Engineer: A phenylalanine on one of the target's strands sits among the binder's helices, beside a helical patch rich in arginine and lysine. The target is a putative pre-16S rRNA nuclease from a Planctomycetota bacterium.

Target sequence: MGAVLALDYGTKRVGVAVTDSDRRYVFPRDTLTRTTPEDDLAALRAIVGDDGVDLMVVGVPFNADGTEGPMAKTAREWGGKLAEALGLPCEWVDERYTSQEAEEGLRETYPKNTRKRRMLRDRAAAVLILKTWMEHGPCD

Starting minibinder: DRRRELFLRAFRLFRERALRLMERALEKAPTEREREEIVDQVELVFFVVRTMADPDDPESSIELFREALEHLRRRIERTVRRFARRRQ

A model of the two together, with the target as the first chain:
């Protein structure tokens, strides 16, 4: 059993998090600033090899009513092509359920600092995707 | 109870060690931007630890704290090295 790689799709940046090989702990990696598809793939291949990744999970931003809008469809297309290029199985995580507890904790810790809450939320998004995957499993 | 007390004591030790790493890094970050970058990285790791820790399972939380501290140490070392390169 190897590490799990989680990706939080964005048009300019991709959030990245990886588990340890026993899938007990999750930590963020540096956010990937997207450039070309080839450079993006090479950066992710390095992480896959260095961390011993054998599963990829991608967050899917469903609409509130459970349907998939344009961003969800784009994330699925991007994730599927990327998993194929990396030679990894790919699972999906429903982002509607990723972070209510985490958001409450941010408000308790940083009640007045909106910039800090946004920064932490954005940089930890892939960690929250992996946490959701660990607690609830993939979605369809 | 005793499990929550152990958890809190372990978290306090983690916090103290993480803040020491931050303080050392701040000595090598002369600009306000560089200092803010260090603080943000430490706060990101605190957020991750608070998100992943289970107060009702102190053994797993203690191991998480150890892993988080090592993760933070590596991030800070890389960041400080980047500051030094910018000056050369």
């Amino acid at each position: 059993m190897g590490a799990v790689l989680a990706l939080d799709y964005g048009t300019k940046r991709v959030g990245v998090a990886v588990t340890d090989s026993d899938r007990r702990y999750v930590f963020p990696r540096d956010t990937l600033t997207r450039t070309t598809p080839e450079d993006d793939l090479a950066a992710l291949r390095a992480i896959v090899g260095d961390d011993g990744v054998d599963l990829m999970v991608v967050g899917v931003p469903f609409n509130a009513d459970g349907t998939e809008g344009p961003m969800a469809k784009t994330a699925r297309e991007w994730g599927g092509k990327l998993a194929e290029a990396l030679g990894l199985p790919c699972e999906w995580v429903d982002e509607r359920y990723t972070s209510q507890e985490a958001e409450e904790g941010l408000r308790e810790t940083y009640p007045k600092n909106t910039r800090k809450r946004r920064m932490l939320r954005d940089r930890a998004a892939a960690v929250l995707i992996l946490k959701t995957w660990m607690e609830h499993g993939p979605c369809d | 109870d005793r499990r929550r007390e152990l958890f809190l004591r372990a978290f306090r030790l983690f916090r103290e060690r993480a803040l020491r790493l931050m303080e050392r890094a701040l000595e090598k970050a002369p600009t306000e931007r560089e200092r803010e970058e260090i603080v943000d990285q430490v706060e990101l790791v605190f957020f991750v630890v608070r998100t992943m820790a289970d107060p009702d399972d102190p053994e797993s939380s203690i191991e998480l704290f150890r892993e988080a501290l090592e993760h933070l140490r590596r991030r800070i070392e890389r960041t400080v090295r980047r500051f030094a390169r910018r000056r050369q």

How do they meet?

Analyst: The binder's second helix lies against that patch and the strand, while its third covers the phenylalanine, target Phe27. All structures and binding changes here come from computation, not measurement. Each mutant alters the binder and is compared with the reference, the best design so far.

Engineer: What does Thr51Val do in the second helix?

Analyst: Thr51 rests against target Lys131. The substitution is predicted to boost binding and enters the reference. Valine keeps that contact and adds target Leu128, so a methyl probably suits these nonpolar surroundings better than a hydroxyl.

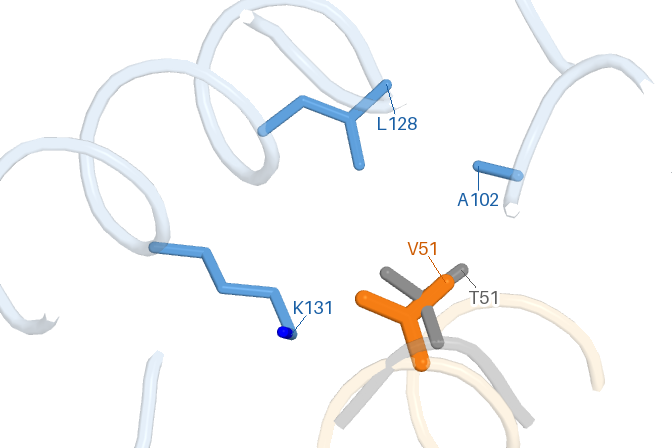
Thr51Val near target Ala102, Leu128 and Lys131, with the old side chain gray, the new one orange and target residues blue. These views use one predicted model apiece and draw its polar contacts as dashes; only those that persist from model to model count as bonds in the text.

Engineer: And Gln41Val with Leu44Phe, in the same helix?

Analyst: Gln41 grazes target Arg123, while Leu44 nestles among target Pro28, Leu120, Arg123 and Ala124. The modelled interface deteriorates sharply. No reliable bound arrangement emerges; the ring may be too bulky, but this pair cannot separate the causes.

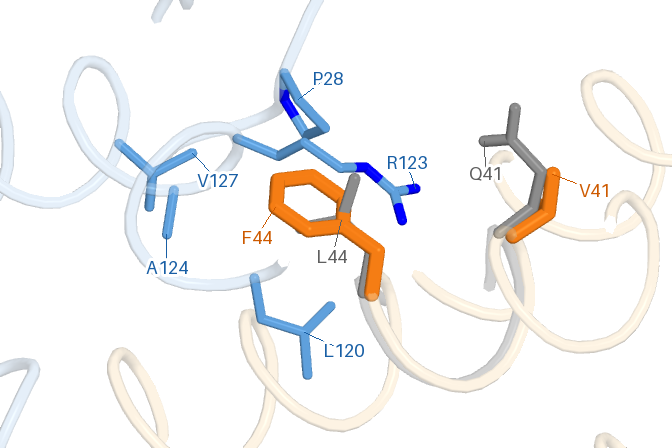
Leu44Phe and Gln41Val with target Pro28, Leu120, Arg123, Ala124 and Val127.

Engineer: What about Asp40Gly?

Analyst: Asp40 forms salt bridges with target Arg115 and Lys116 and touches Met119. The substitution is expected to reduce affinity greatly. Glycine offers only a backbone hydrogen bond to target Arg123, and binder Glu36 loses its bridge to target Arg115. Removing an acid from this basic patch is the likely cost, perhaps along with a floppier helix.

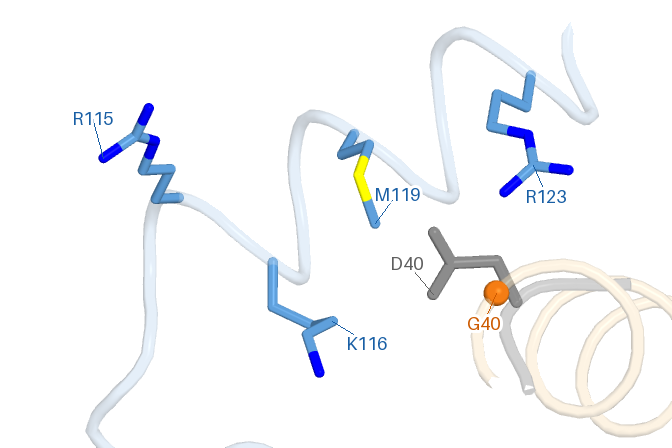
Asp40Gly with target Arg115, Lys116, Met119 and Arg123.

Engineer: How does Leu44Phe fare alone?

Analyst: Replacing the leucine between target Pro28 and the Leu120 helix is computed to be highly unfavorable. Again the complex has no dependable placement. Phenylalanine is sufficient for that result, plausibly because it fits the hollow poorly.

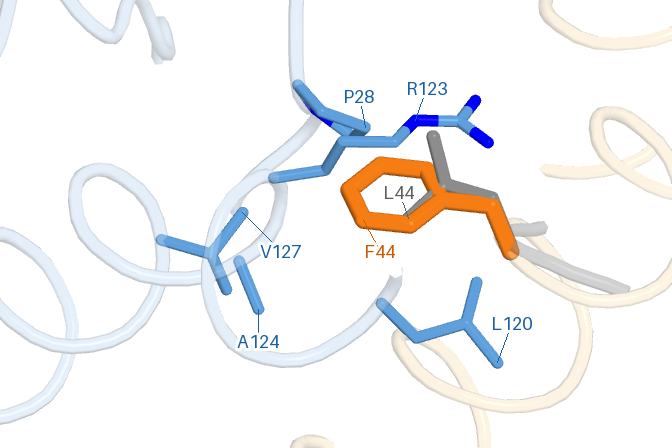
Leu44Phe with target Pro28, Leu120, Arg123, Ala124 and Val127.

Engineer: What happens with Met52Val?

Analyst: Met52 reaches from the second helix to target Tyr25, Val26, Lys131 and Met134. The substitution is predicted to diminish binding severely. With no trustworthy complex to inspect, I can only infer that a short, branched side chain cannot span the gap.

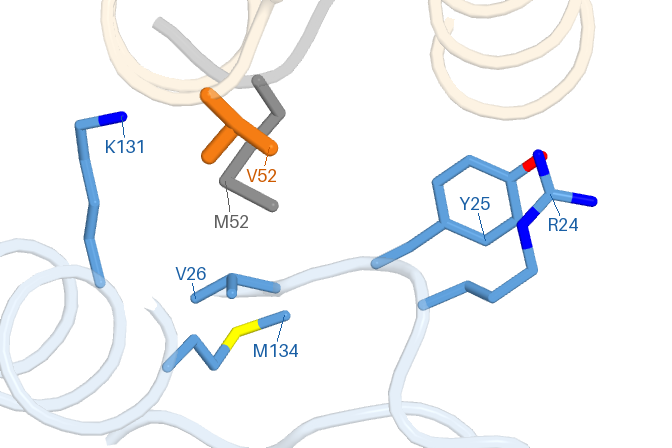
Met52Val with target Arg24, Tyr25, Val26, Lys131 and Met134.

Engineer: And Glu36Asp together with Leu44Met?

Analyst: Glu36, on the second helix, pairs with target Arg115, and Leu44 fills the hollow by target Pro28. The modelled interface deteriorates drastically, leaving the binder's placement uncertain. Losing leucine's shape could matter, but the shorter acid is not ruled out.

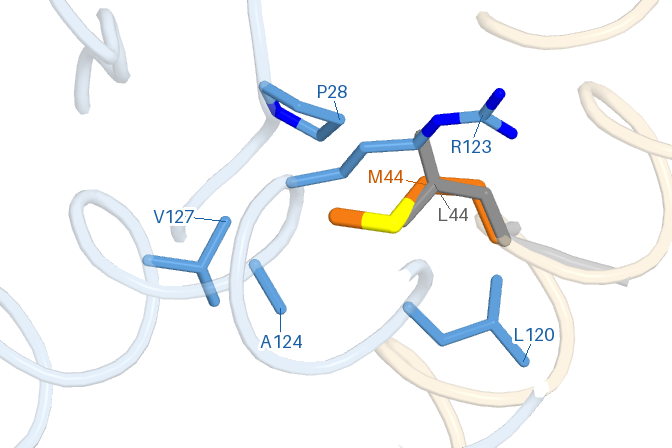
Leu44Met with target Pro28, Leu120, Arg123, Ala124 and Val127.

Engineer: What of Glu23Arg, Met52Gln and Arg75Gln?

Analyst: Glu23, in the first helix, has no lasting target contact. Met52 spans target Tyr25, Val26, Lys131 and Met134. Arg75, in the third helix, bonds to target Pro28's backbone and pairs with Asp30. The combination is expected to enhance affinity, and all three carry forward.

Gln52 hydrogen-bonds to target Val26's backbone, Gln75 bonds to target Asp30, and Arg23 stays out of contact. Glutamine may preserve methionine's reach while adding a polar anchor, though no substitution can be credited individually.

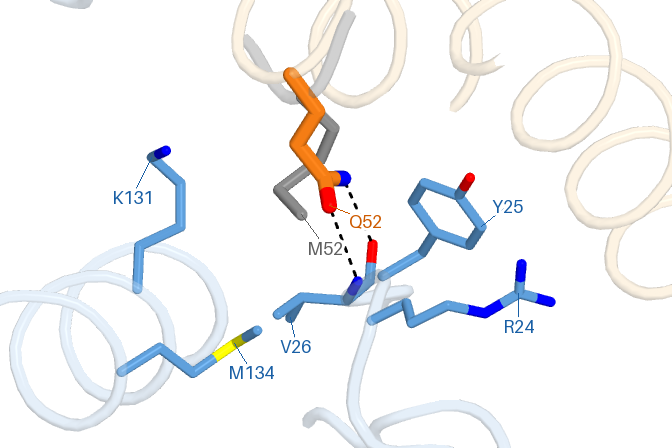
Met52Gln with target Arg24, Tyr25, Val26, Lys131 and Met134.

Engineer: How about Glu36Asp with Leu64Val?

Analyst: Glu36 has no persistent contact in this reference, while Leu64, on the third helix, lies against target Tyr25 and Phe27. The pair is computed to be strongly unfavorable. Asp36 makes no steady contact either, Val64 loses Phe27, and binder Ser60 loses its backbone bond to target Tyr25. That suggests valine is too short, without isolating it.

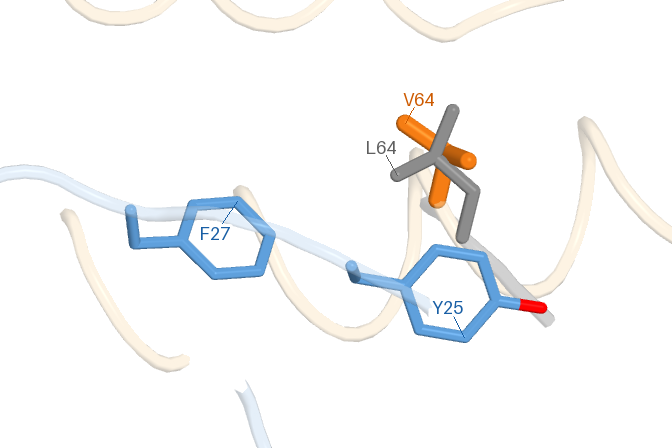
Leu64Val with target Tyr25 and Phe27.

Engineer: And Asp40Gly, Leu44Ile and Glu67Ala?

Analyst: Asp40 engages target Lys116 and Met119, and Leu44 occupies its hollow. Glu67, on the third helix, touches target Tyr25 and Phe27 near the like-charged Asp20. This mutant is predicted to diminish binding. The salt bridge disappears, Ile44 loses target Leu120 and Ala124, and Ala67 keeps only Phe27. Lost charge pairing and looser packing may both contribute.

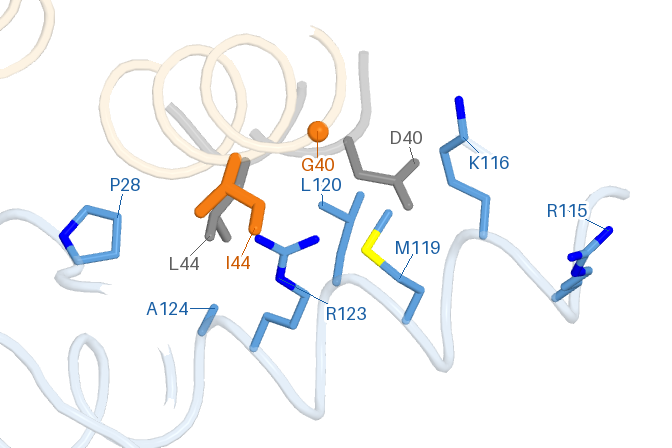
Leu44Ile and Asp40Gly with target Pro28, Arg115, Lys116, Met119, Leu120, Arg123 and Ala124.

Engineer: What does Glu67Ala do by itself?

Analyst: It removes the acid lying by target Asp20, Tyr25 and Phe27. Predicted binding is essentially unchanged, so the reference stands. Alanine still touches both rings, suggesting that the carboxylate is dispensable and that the preceding loss owes more to the other substitutions.

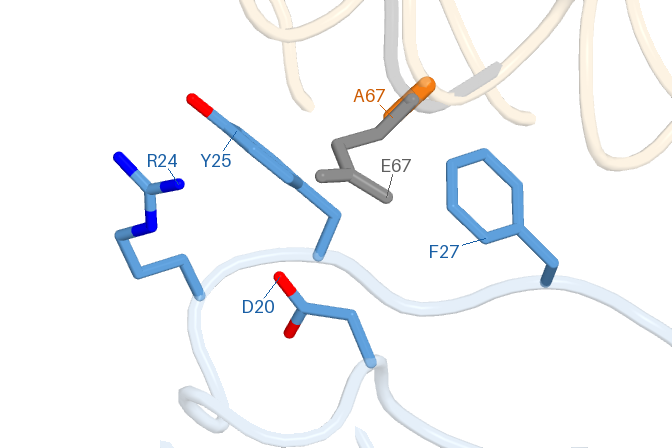
Glu67Ala with target Asp20, Arg24, Tyr25 and Phe27.

Engineer: And Ala68Gln, next door?

Analyst: Ala68 sits against target Phe27. The substitution is expected to reduce affinity. Glutamine keeps that contact and bonds to target Val26's backbone, but binder Val48 loses Phe27 and binder Gln41 loses its bond to target Asp30. The larger side chain may disturb how the helices seat.

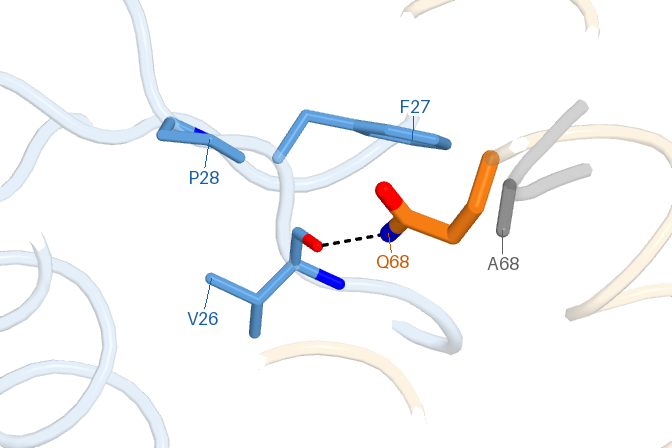
Ala68Gln with target Val26, Phe27 and Pro28.

Engineer: What about His71Ala, a turn further along?

Analyst: His71 contacts target Phe27 and Pro28 and hydrogen-bonds to the latter's backbone. The modelled interface deteriorates. Alanine makes no consistent contact, so the ring's reach and bonding probably help hold this edge.

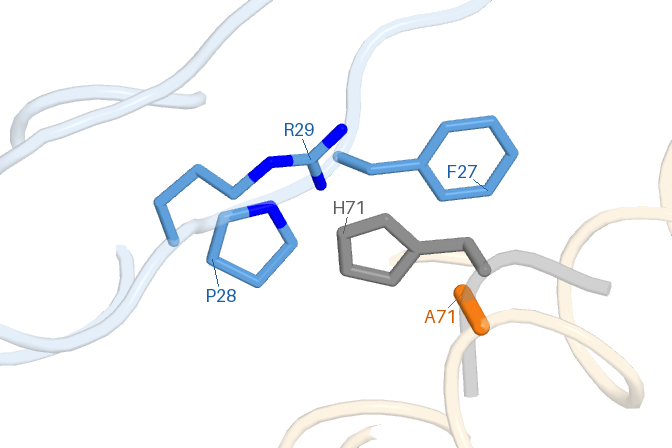
His71Ala with target Phe27, Pro28 and Arg29.

Engineer: How does Glu67Val compare?

Analyst: The same glutamate by target Asp20, Tyr25 and Phe27 is replaced, and the change is computed to be about neutral. Valine touches these residues, but that apparently adds little at a tolerant position. Glu67 stays.

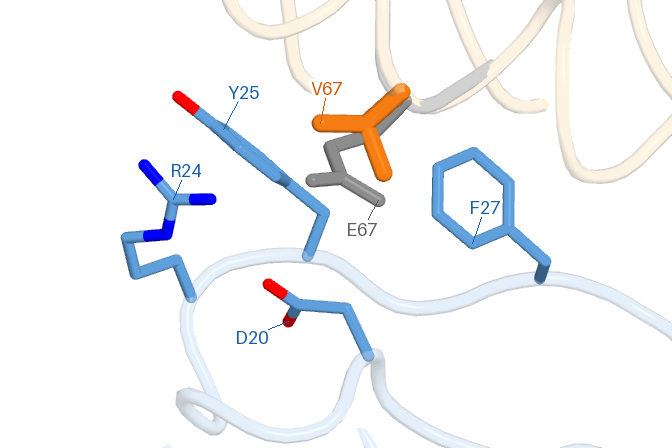
Glu67Val with target Asp20, Arg24, Tyr25 and Phe27.

Engineer: And Gln41Glu with Val45Phe, on the second helix?

Analyst: Gln41 hydrogen-bonds to target Asp30, while Val45 has no regular target contact. The modelled interface improves, and both join the reference. Glu41 forms a salt bridge with target Arg123, despite lying near Asp30, and Phe45 settles against target Phe27 and Pro28. Charge pairing, added aromatic packing or both could explain the gain.

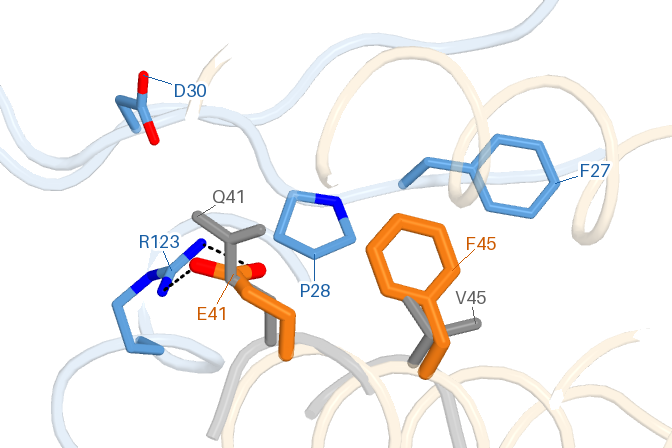
Gln41Glu and Val45Phe with target Phe27, Pro28, Asp30 and Arg123.

Engineer: What comes of Leu44Ile, Glu63Arg and Ala68Gln?

Analyst: Leu44 touches target Pro28, Leu120 and Arg123. On the third helix, Glu63 pairs with target Arg24 and touches Tyr25, and Ala68 meets target Phe27. The mutant is predicted to diminish binding greatly. Ile44 loses Pro28, Arg63 pairs with target Asp22 instead, and Gln68 shifts to Pro28. Binder Phe45 also leaves Phe27, so disrupted packing on the strand is a plausible shared cause.

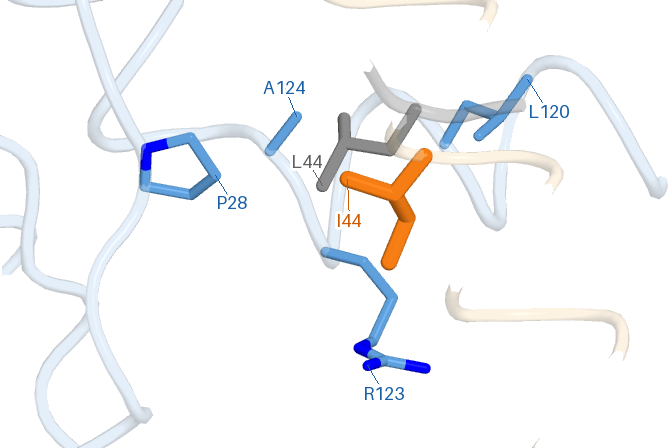
Leu44Ile with target Pro28, Leu120, Arg123 and Ala124.

Engineer: And Glu36Trp, Ser60Met and Arg78Tyr?

Analyst: Glu36 pairs with target Arg115. On the third helix, Ser60 makes a backbone bond to target Tyr25, and Arg78 pairs with target Asp30 beside Arg29. The set is computed to be unfavorable. Met60 keeps the bond and adds packing, but Trp36 finds no stable partner and Tyr78 only brushes Asp30. The lost salt bridges may outweigh the added contact.

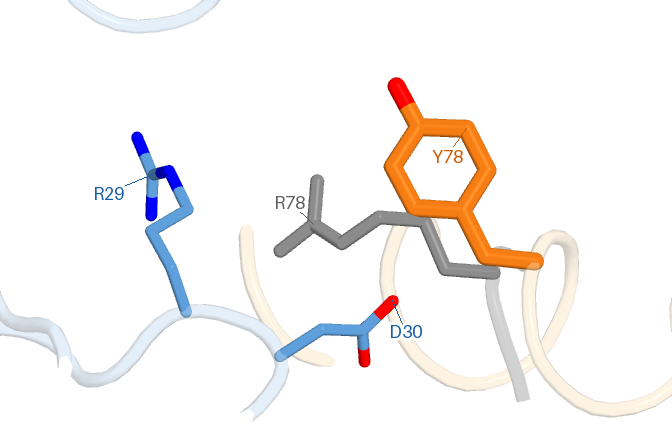
Arg78Tyr with target Arg29 and Asp30.

Engineer: What about Glu36Asp, Glu63Gln and Glu67Lys?

Analyst: Glu36 pairs with target Arg115, Glu63 pairs with target Arg24, and Glu67 lies near target Asp20. Expected affinity stays about level, and the reference is kept. Asp36 and Gln63 lose those bridges, while Lys67 gains bridges to target Asp20 and Asp22, possibly compensating. Tolerance of Asp36 here points toward Leu44Met and Leu64Val in the earlier pairs, although the backgrounds differ.

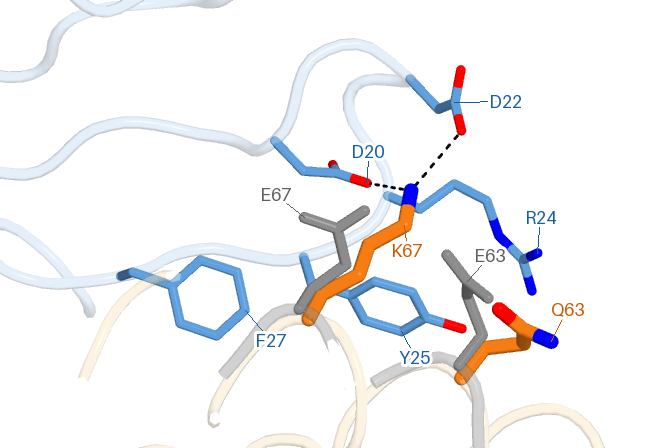
Glu67Lys and Glu63Gln with target Asp20, Asp22, Arg24, Tyr25 and Phe27.

Engineer: And Phe47Met with Arg78Phe?

Analyst: Phe47, on the second helix, lies against target Leu106 and Ala124, and Arg78 pairs with target Asp30. The pair is expected to reduce affinity substantially. Met47 retains only Leu106, Phe78 touches Asp30 without a complementary charge, and the binder's bridges to target Arg115 vanish. Either substitution could be responsible.

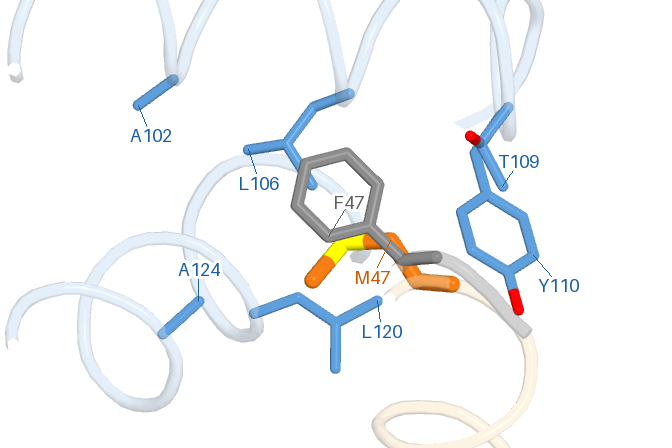
Phe47Met with target Ala102, Leu106, Thr109, Tyr110, Leu120 and Ala124.

Engineer: Which design is best overall?

Analyst: The one carrying Glu23Arg, Gln41Glu, Val45Phe, Thr51Val, Met52Gln and Arg75Gln. Its interface is modelled with confidence, and it is predicted to bind far better than the start.

Final sequence: DRRRELFLRAFRLFRERALRLMRRALEKAPTEREREEIVDEVELFFFVVRVQADPDDPESSIELFREALEHLRRQIERTVRRFARRRQ

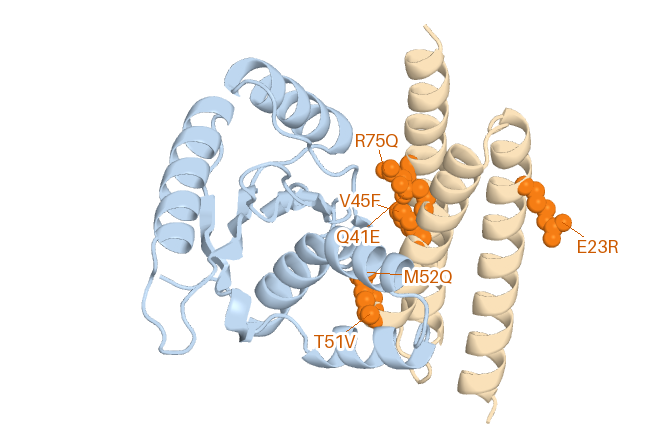
The whole final complex, with the target pale blue, the binder pale orange and side chains that differ from the start as orange spheres.

Engineer: So what does this target want from a binder?

Analyst: The predictions favor a closely fitted nonpolar core: binder Leu44 between target Pro28 and Leu120, Phe47 against target Leu106, and Phe45, Leu64, a small Ala68 and His71 around target Phe27. They prefer valine to threonine at binder position 51, and a long side chain at 52, where glutamine can bond to the target's backbone.

Around that core, they favor acids facing the target's basic helix, especially binder Asp40, with Glu41 and Glu43 nearby, and binder Gln75 and Arg78 facing target Asp30. Binder position 67 tolerates varied chemistry. They disfavor phenylalanine at 44, glycine at 40, valine at 52, glutamine at 68 and alanine at 71. On evidence from combined substitutions only, they also discourage other replacements of Leu44, shortening Leu64, methionine at 47 and aromatics at 78.